# Shaping a minibinder against chemotaxis protein CheX

The target is CheX from Paludibaculum, possibly a single domain of it: MATQSGITSVEDIELQQIVSSVFQLMMGVEVEQVDRAWSPQPDHLAATICLKGSWSGELMLETSPQSACRLTGLFLAMDPPGEVDDEVHDVLGEITNMIGGNYKCALAPGATISIPSVTPALERLPSLASSLADRKAFACADDVFWIVRVTSA

The starting binder has 63 residues: MDKEEEKRRKRIKKRLIIILKQLNGDPSDEEIEEKRKLLKDLFSEYFPGFDELFDDALKEVKK

Predicted starting complex, target first:
Amino acid sequence: MATQSGITSVEDIELQQIVSSVFQLMMGVEVEQVDRAWSPQPDHLAATICLKGSWSGELMLETSPQSACRLTGLFLAMDPPGEVDDEVHDVLGEITNMIGGNYKCALAPGATISIPSVTPALERLPSLASSLADRKAFACADDVFWIVRVTSA
Amino acid sequence: MDKEEEKRRKRIKKRLIIILKQLNGDPSDEEIEEKRKLLKDLFSEYFPGFDELFDDALKEVKK
């Protein structure tokens, strides 16, 4: 049975629209939700924000170092960095902050939102791999990232 | 304004400059204002001073 911790189809549609709008308006590119299962990867990154309010939980963007670098290059209109650095972390955090802020406004009005924390994905494994996690895959050209939501109570 | 917020504002301004340069031809005031509103809405309540930053980016593009 798929692990879906209380996330409704309305919330899934809103998330898809939010992710598409952030990428279209801020980065000038299209993304599509794709059917791709998440699995733990030792070198992936996770950008995490926490919401507390009418919905409480974690929202994470998880992706490969290669995809993180390409998204950074896209955001800054430069060649992708050759490796993950502080700028890559900052850009992933900003993308996640825009997704989380819009998610808050649409689905958790009045909630507080944390600043993003970007870490190796393995540090977030209890949340990313939780049976309560809802995981959605998105593709921007050949780059895949996951948006993971874990409702906390 | 702390050091991390200053870095964030510089990063966002850089992106705004890119976006504004990609607008077609010589955009009207109405087109610019529409773009400002759409982009501002992406930041919700977490970017005080967005309009000032957008204006700064617009000035940079028009140089």

The site on the target is mostly helical. It has a hydrophobic patch (V22, L25, M26, F75, L76, M98), an acidic stretch (E87, D90, E94) and a basic residue, K104. The binder's first helix runs from the acidic stretch onto the patch, while its second lies over target L25 and M26. Every structure and binding outcome here comes from computational prediction rather than measurement.

Each variant adds mutations to the baseline, the best binder so far.

## 1. R15→L/F43→Y

Binder R15, in the first helix, hydrogen-bonds to the backbone of target M26, L74 and F75. Binder F43, in the second, rests on target M26 and M98.

For this pair, the predicted binding verdict is strongly unfavorable, and the starting design stays. No reliable pose emerges. Leucine cannot make arginine's side-chain hydrogen bonds, and tyrosine brings a hydroxyl to a nonpolar contact, so either could be responsible.

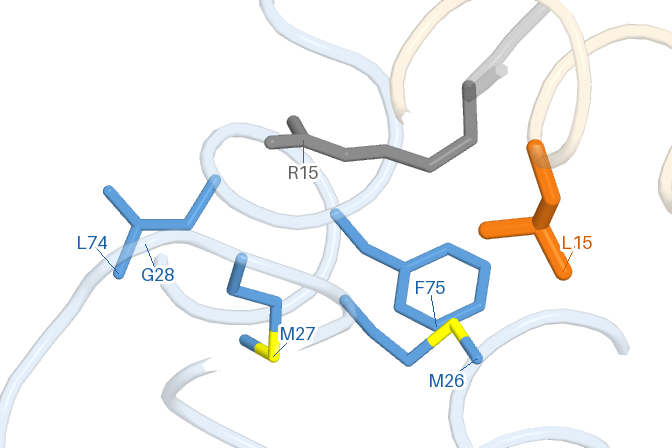
R15→L near target M26, L74 and F75, with the old side chain gray, the new one orange and target residues blue. Throughout, dashed lines are the polar contacts of just the one model drawn; the description keeps to bonds found in a majority of the models.

## 2. L39→E/L42→Y

Both leucines belong to the second helix and cover target L25 and M26. Binder L42 also meets target V22 and has a backbone hydrogen bond with N102.

In this model, the mutations appear to leave the binder far worse at binding, and they are dropped. The binder cannot be placed with confidence. A charge and a bulky ring may both be poor matches for this nonpolar surface.

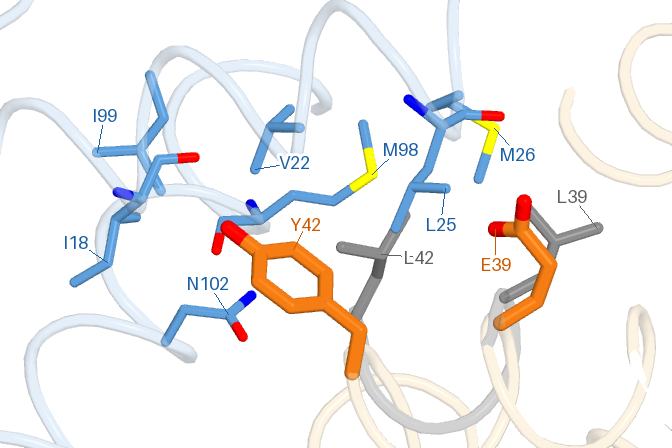
L39→E/L42→Y laid onto the earlier design's pose, beside target V22, L25 and M26.

## 3. E4→Y/Y46→N

Binder E4, early in the first helix, sits near the like charge of target D90. The binder's loop residue Y46 only grazes target N97.

Carrying both mutations, the binder is predicted to bind more strongly, and it becomes the baseline. Y4 packs against target I115, while N46 brushes target N97, G101 and I113. Trading charge repulsion for a packing contact plausibly helps, though neither mutation is tested alone.

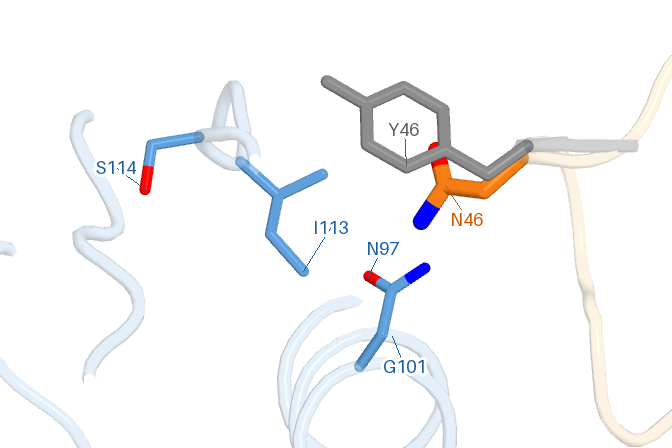
Y46→N beside target N97, G101 and I113.

## 4. Y4→F/I12→H/S44→G/E45→V

In the first helix, Y4 meets target I115 and I12 meets target E94. S44, ending the second helix, skims target G101, N102 and C105, and loop residue E45 forms a salt bridge with target K104.

The computed verdict on binding is heavily negative, and the baseline stands. With no dependable pose, the cause is uncertain. Valine cannot keep the salt bridge, and glycine may loosen the end of the helix.

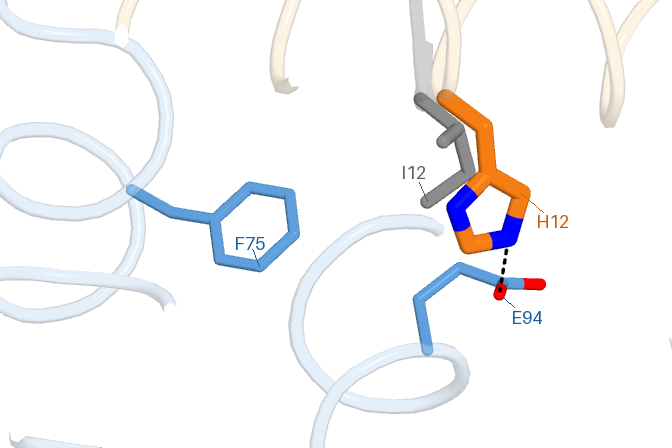
I12→H beside target F75 and E94.

## 5. D2→T/I12→V/L38→K/F43→L

Binder D2, near the chain's start, has no lasting contact, and I12 lies against target E94. In the second helix, L38 now only grazes target L25, and F43 covers target M26 and M98.

The model suggests a better binder, and all four mutations are carried forward. K38 packs against target L25, presumably through its hydrocarbon stem, and L43 keeps both methionine contacts. V12 scarcely reaches target E94, and T2 remains free. A better-seated second helix could explain the gain, but the credit cannot be divided.

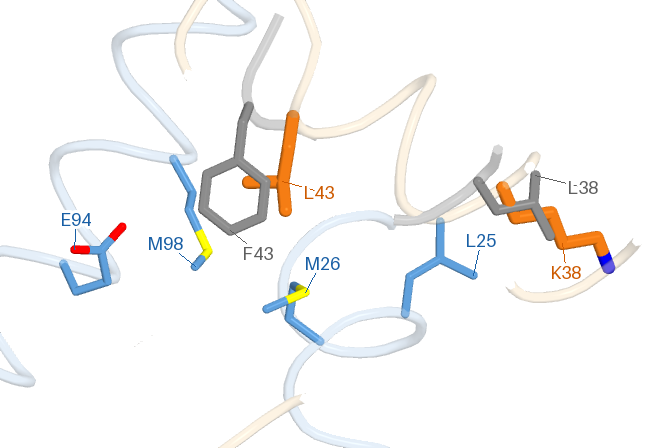
F43→L and L38→K with target L25, M26 and M98.

## 6. R8→H/R11→E/R15→F/N46→S

Three first-helix arginines change. R8 pairs with target E94; R11 pairs with target D90 and E94 while lying on F75 and V91; R15 holds the target's backbone. Binder N46 lightly touches target G101 and I113.

With these mutations, the predicted interaction is far weaker than the baseline's, so none is kept. No convincing pose is found. Glutamate at position 11 would face two target acids, and likely repulsion comes on top of losing the arginines' bonds.

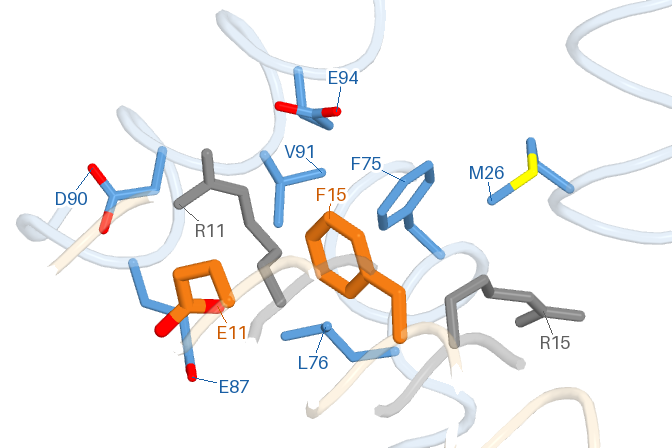
R15→F and R11→E with target M26, F75, D90 and E94.

## 7. R8→N/R11→H/R15→F/N46→F

The same binder positions change: R8 and R11 at the acidic stretch, R15 at the target's backbone, and N46 at the margin.

Here too the predicted verdict is very unfavorable, leaving the baseline in place, and the pose is unresolved. No negative charge is added this time, which suggests that repulsion is not needed for such a loss. Removing the three arginines may be enough.

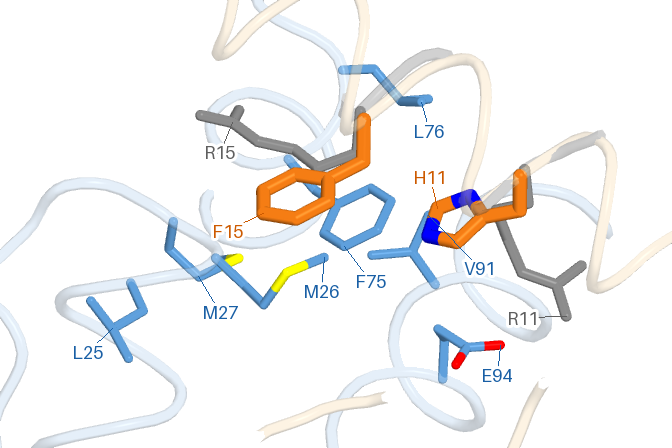
R15→F and R11→H laid onto the earlier design's pose, near target M26, F75 and E94.

## 8. I19→M/D41→K

I19, in the first helix, rests on target M26. D41, in the second, makes only glancing contact with target N102.

As modelled, the pair leaves the binder worse at binding and is discarded. Each new residue keeps its predecessor's contact, although binder R11 stops packing against target E94. The contacts at the mutated positions do not explain the decline.

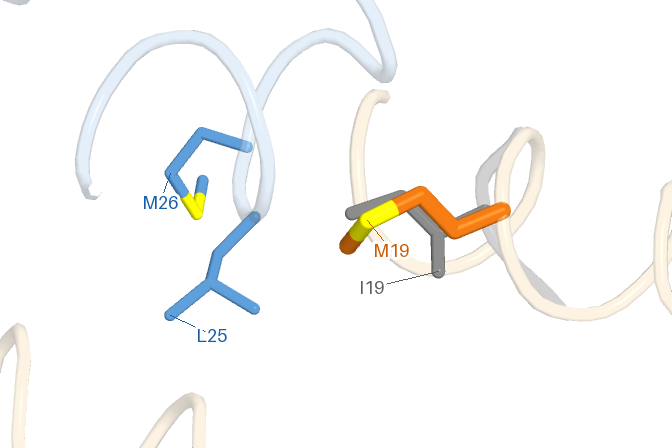
I19→M beside target L25 and M26.

## 9. I18→L/I19→V/K38→M/L42→I

In the first helix, I18 covers target L76 and A77, and I19 meets target M26. In the second, K38 lies on target L25, and L42 on target S21, V22, L25 and M26.

This variant forms a weaker predicted interaction than the baseline and is set aside. L18, M38 and I42 retain their partners, but V19 hardly reaches the target. Binder R11 loses packing with target F75 and E94, as does binder L39 with target L25. Even conservative swaps seem able, together, to disturb the fit.

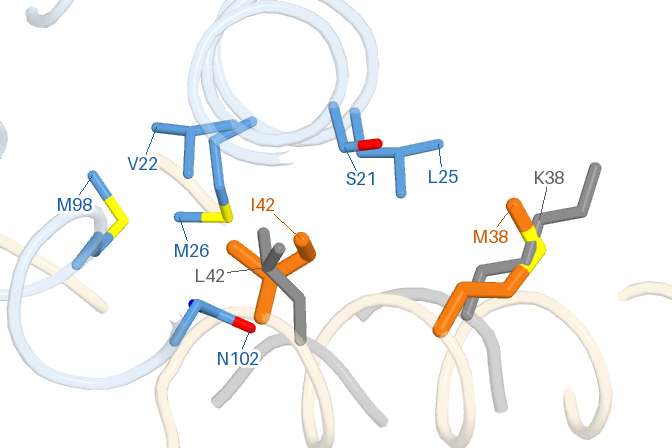
L42→I and K38→M with target S21, V22, L25 and M26.

## 10. K7→Q/L42→F/L43→V/E45→N

K7, in the first helix, forms a salt bridge with target D90, as binder E45 does with target K104. Binder L42 and L43 share target M26 and also reach V22 and M98, respectively.

The predicted binding verdict is sharply unfavorable, and the baseline holds. Q7 has no stable contact, F42 loses target V22 and M26, and V43 loses target M98. N45 gains a hydrogen bond to target N102 but gives up the salt bridge. Poorer hydrophobic coverage and lost charge pairs probably both contribute.

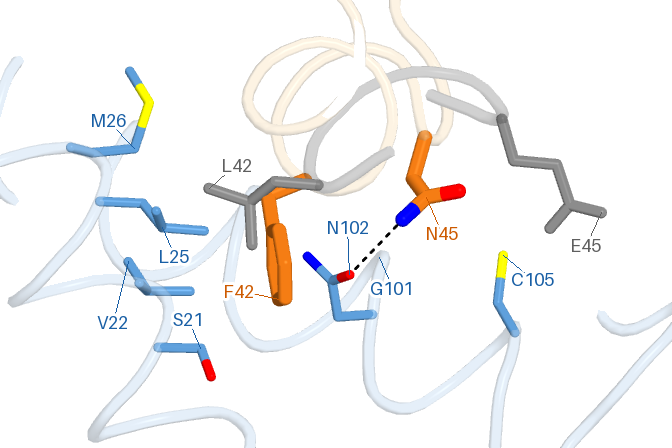
L42→F and E45→N with target L25, M26, N102 and C105.

## 11. R8→Q/R11→K/I18→V/N46→D

Binder R8 and R11 both form salt bridges with target E94. Binder I18 spans target L76 and A77, while N46 is barely engaged.

In the model, these mutations appear to weaken binding, and they are not retained. Q8 hydrogen-bonds to target E94, K11 keeps target D90 but loses F75 and E94, and V18 loses target L76. A new salt bridge from D46 to target K104 apparently cannot make up for the thinner contact along the first helix.

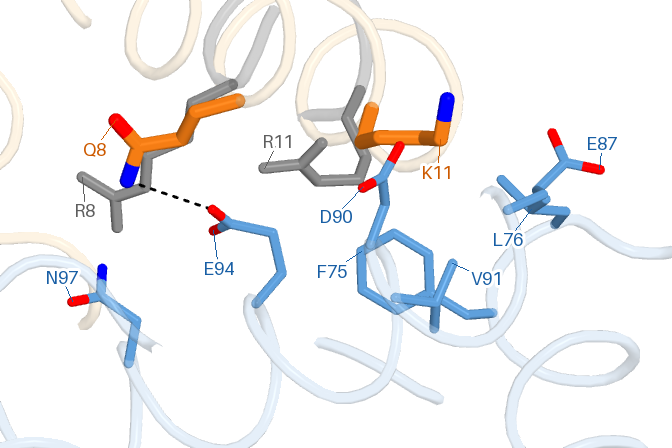
R11→K and R8→Q with target F75, E87, D90 and E94.

## 12. R11→L

Binder R11 does two jobs. It packs against target F75, D90, V91 and E94, and its charged tip pairs with the two acids.

Carrying leucine here, the binder is expected to bind more strongly, and this becomes the baseline. L11 keeps all those packing partners without the salt bridges. Binder K7 gains packing with target D90, and binder V12 with target E94. The likely lesson is that position 11 depends more on nonpolar fit than on charge: leucine covers the spot without the cost of stripping water from a charged group.

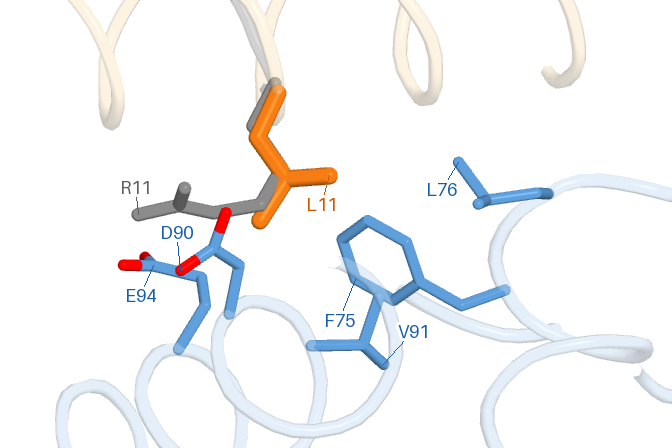
R11→L among target F75, D90, V91 and E94.

## 13. N46→G

In the current baseline, loop residue N46 just brushes target N97 and I113.

For this mutation, the computed binding verdict is neutral, so asparagine stays. G46 makes no persistent contact, suggesting that the side chain it replaces contributes little.

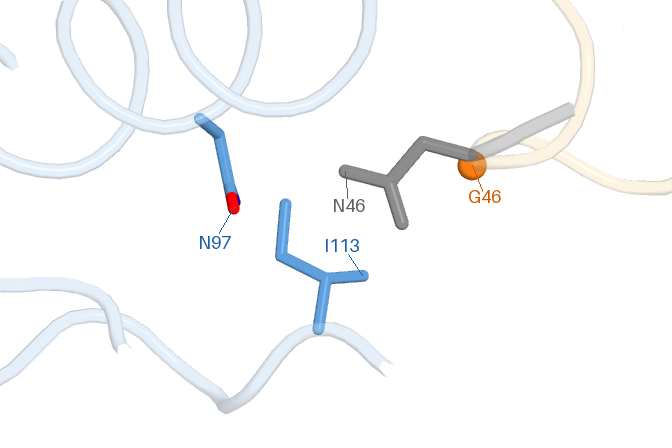
N46→G near target N97 and I113.

## 14. R8→E/V12→D/L42→Y/E45→Q

Binder R8 and V12 both lie against target E94. Binder L42 covers target V22, L25 and M26, and binder E45 pairs with target K104.

The model points to a much poorer binder, with no trustworthy pose, and the variant is rejected. Two new acids beside target E94 would probably be repelled. Position 42 again has an aromatic ring in a large loss, though never as the only mutation.

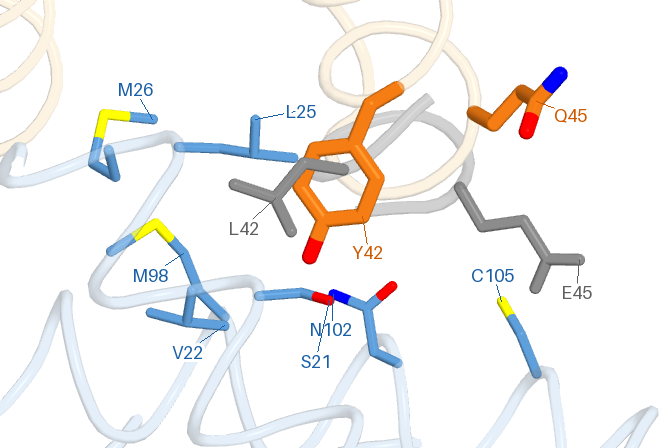
L42→Y and E45→Q laid onto the earlier design's pose, near target V22, L25, M26 and C105.

## 15. K7→R/L11→F/R15→K/L42→Q

Binder K7 pairs with target D90, and L11 sits on target F75 and V91. R15 bonds to the target backbone at M26, L74 and F75, while binder L42 covers the patch around target M26.

With this set, the modelled interaction is weaker, and the baseline is unchanged. R7 keeps the salt bridge and F11 adds target L76. However, K15 loses target L74 and M27, and Q42 loses target M26. Lysine probably cannot reproduce arginine's spread of hydrogen bonds, and polar glutamine may suit the patch less than leucine.

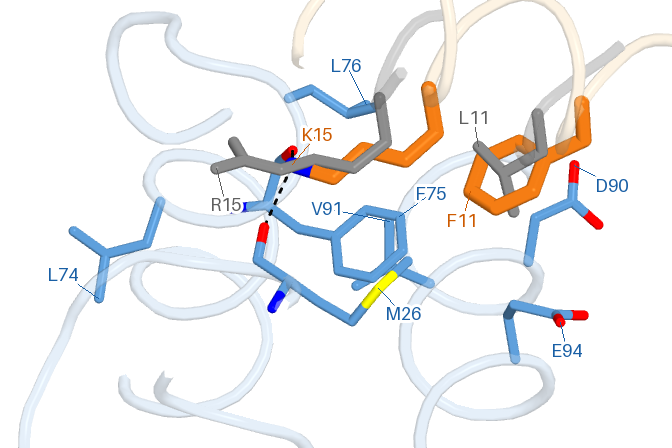
L11→F and R15→K with target M26, L74, F75 and L76.

## 16. Y4→L/R8→E/L11→Y/L39→I

Binder Y4 now hydrogen-bonds to target N97 and rests on I115 and P116. Binder R8 and L11 both meet target E94, and binder L39 covers target L25 and M26.

The predicted verdict on binding is severely unfavorable, and nothing is carried forward. None of the new residues holds a steady contact, and binder K14 loses its salt bridge with target E87. Charge reversal opposite target E94 is one plausible cause of this broad loosening.

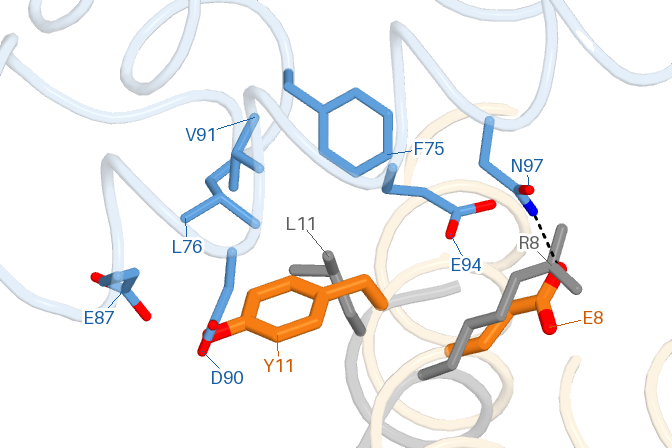
L11→Y and R8→E with target F75, D90, V91 and E94.

## 17. N46→S

Binder N46 sits at the edge of the interface, in faint contact with target N97 and I113.

In this model, serine leaves the binder about as good at binding as before, and the baseline is kept. S46 grazes target N97, against which binder R8 now packs. As with glycine, the position seems tolerant of a small residue.

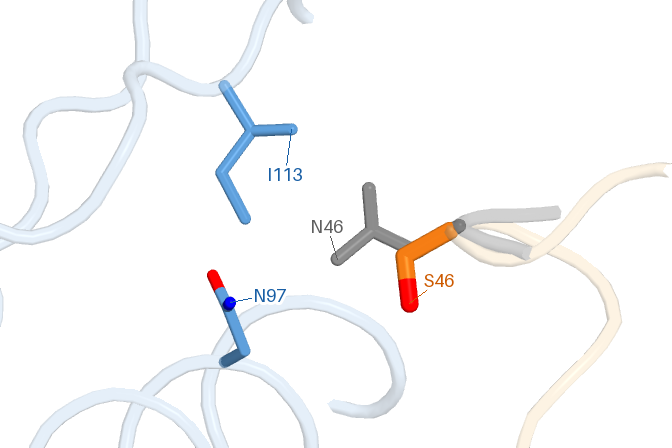
N46→S near target N97 and I113.

## 18. I18→G

Binder I18, in the first helix, lies across target L76 and A77.

Carrying glycine here, the binder forms a weaker predicted interaction, so isoleucine stays. G18 has no lasting contact, and binder R15 loses its packing with target M27. The missing hydrophobic side chain is the likely cause, perhaps along with glycine's tendency to destabilize helices.

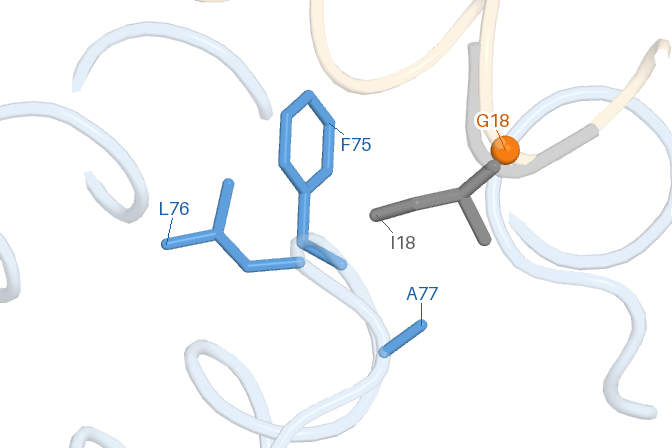
I18→G beside target F75, L76 and A77.

## What CheX wants from a binder

The best design overall is variant 12: MTKYEEKRRKLVKKRLIIILKQLNGDPSDEEIEEKRKKLKDLLSENFPGFDELFDDALKEVKK

It carries D2→T/E4→Y/R11→L/I12→V/L38→K/F43→L/Y46→N. It is predicted to bind far better than the starting design, with a confidently modelled interface.

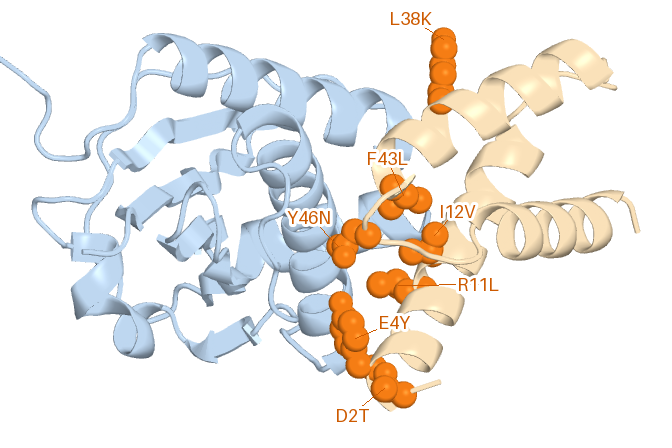
The final complex, with the target pale blue, the binder pale orange and side chains that differ from the start as orange spheres.

The predictions favor aliphatic side chains over the target's hydrophobic surface: leucine at binder positions 11, 39, 42 and 43, and isoleucine at 18 and 19. The evidence is clearest at 11 and 18, where single mutations show leucine outperforming arginine and isoleucine outperforming glycine.

Around this core, they favor binder R15 for hydrogen bonds to the target backbone, and binder Y4 against target N97, I115 and P116. Binder K7, R8 and K14 complement target D90, E94 and E87, respectively, while binder E45 pairs with target K104. These preferences are less certain, resting on modelled contacts and combined mutations. Binder position 46 accepts asparagine, glycine or serine about equally.

The predictions argue against acids facing the acidic stretch, replacing R15, and aromatic or polar residues at binder position 42, although each was tried only alongside other mutations.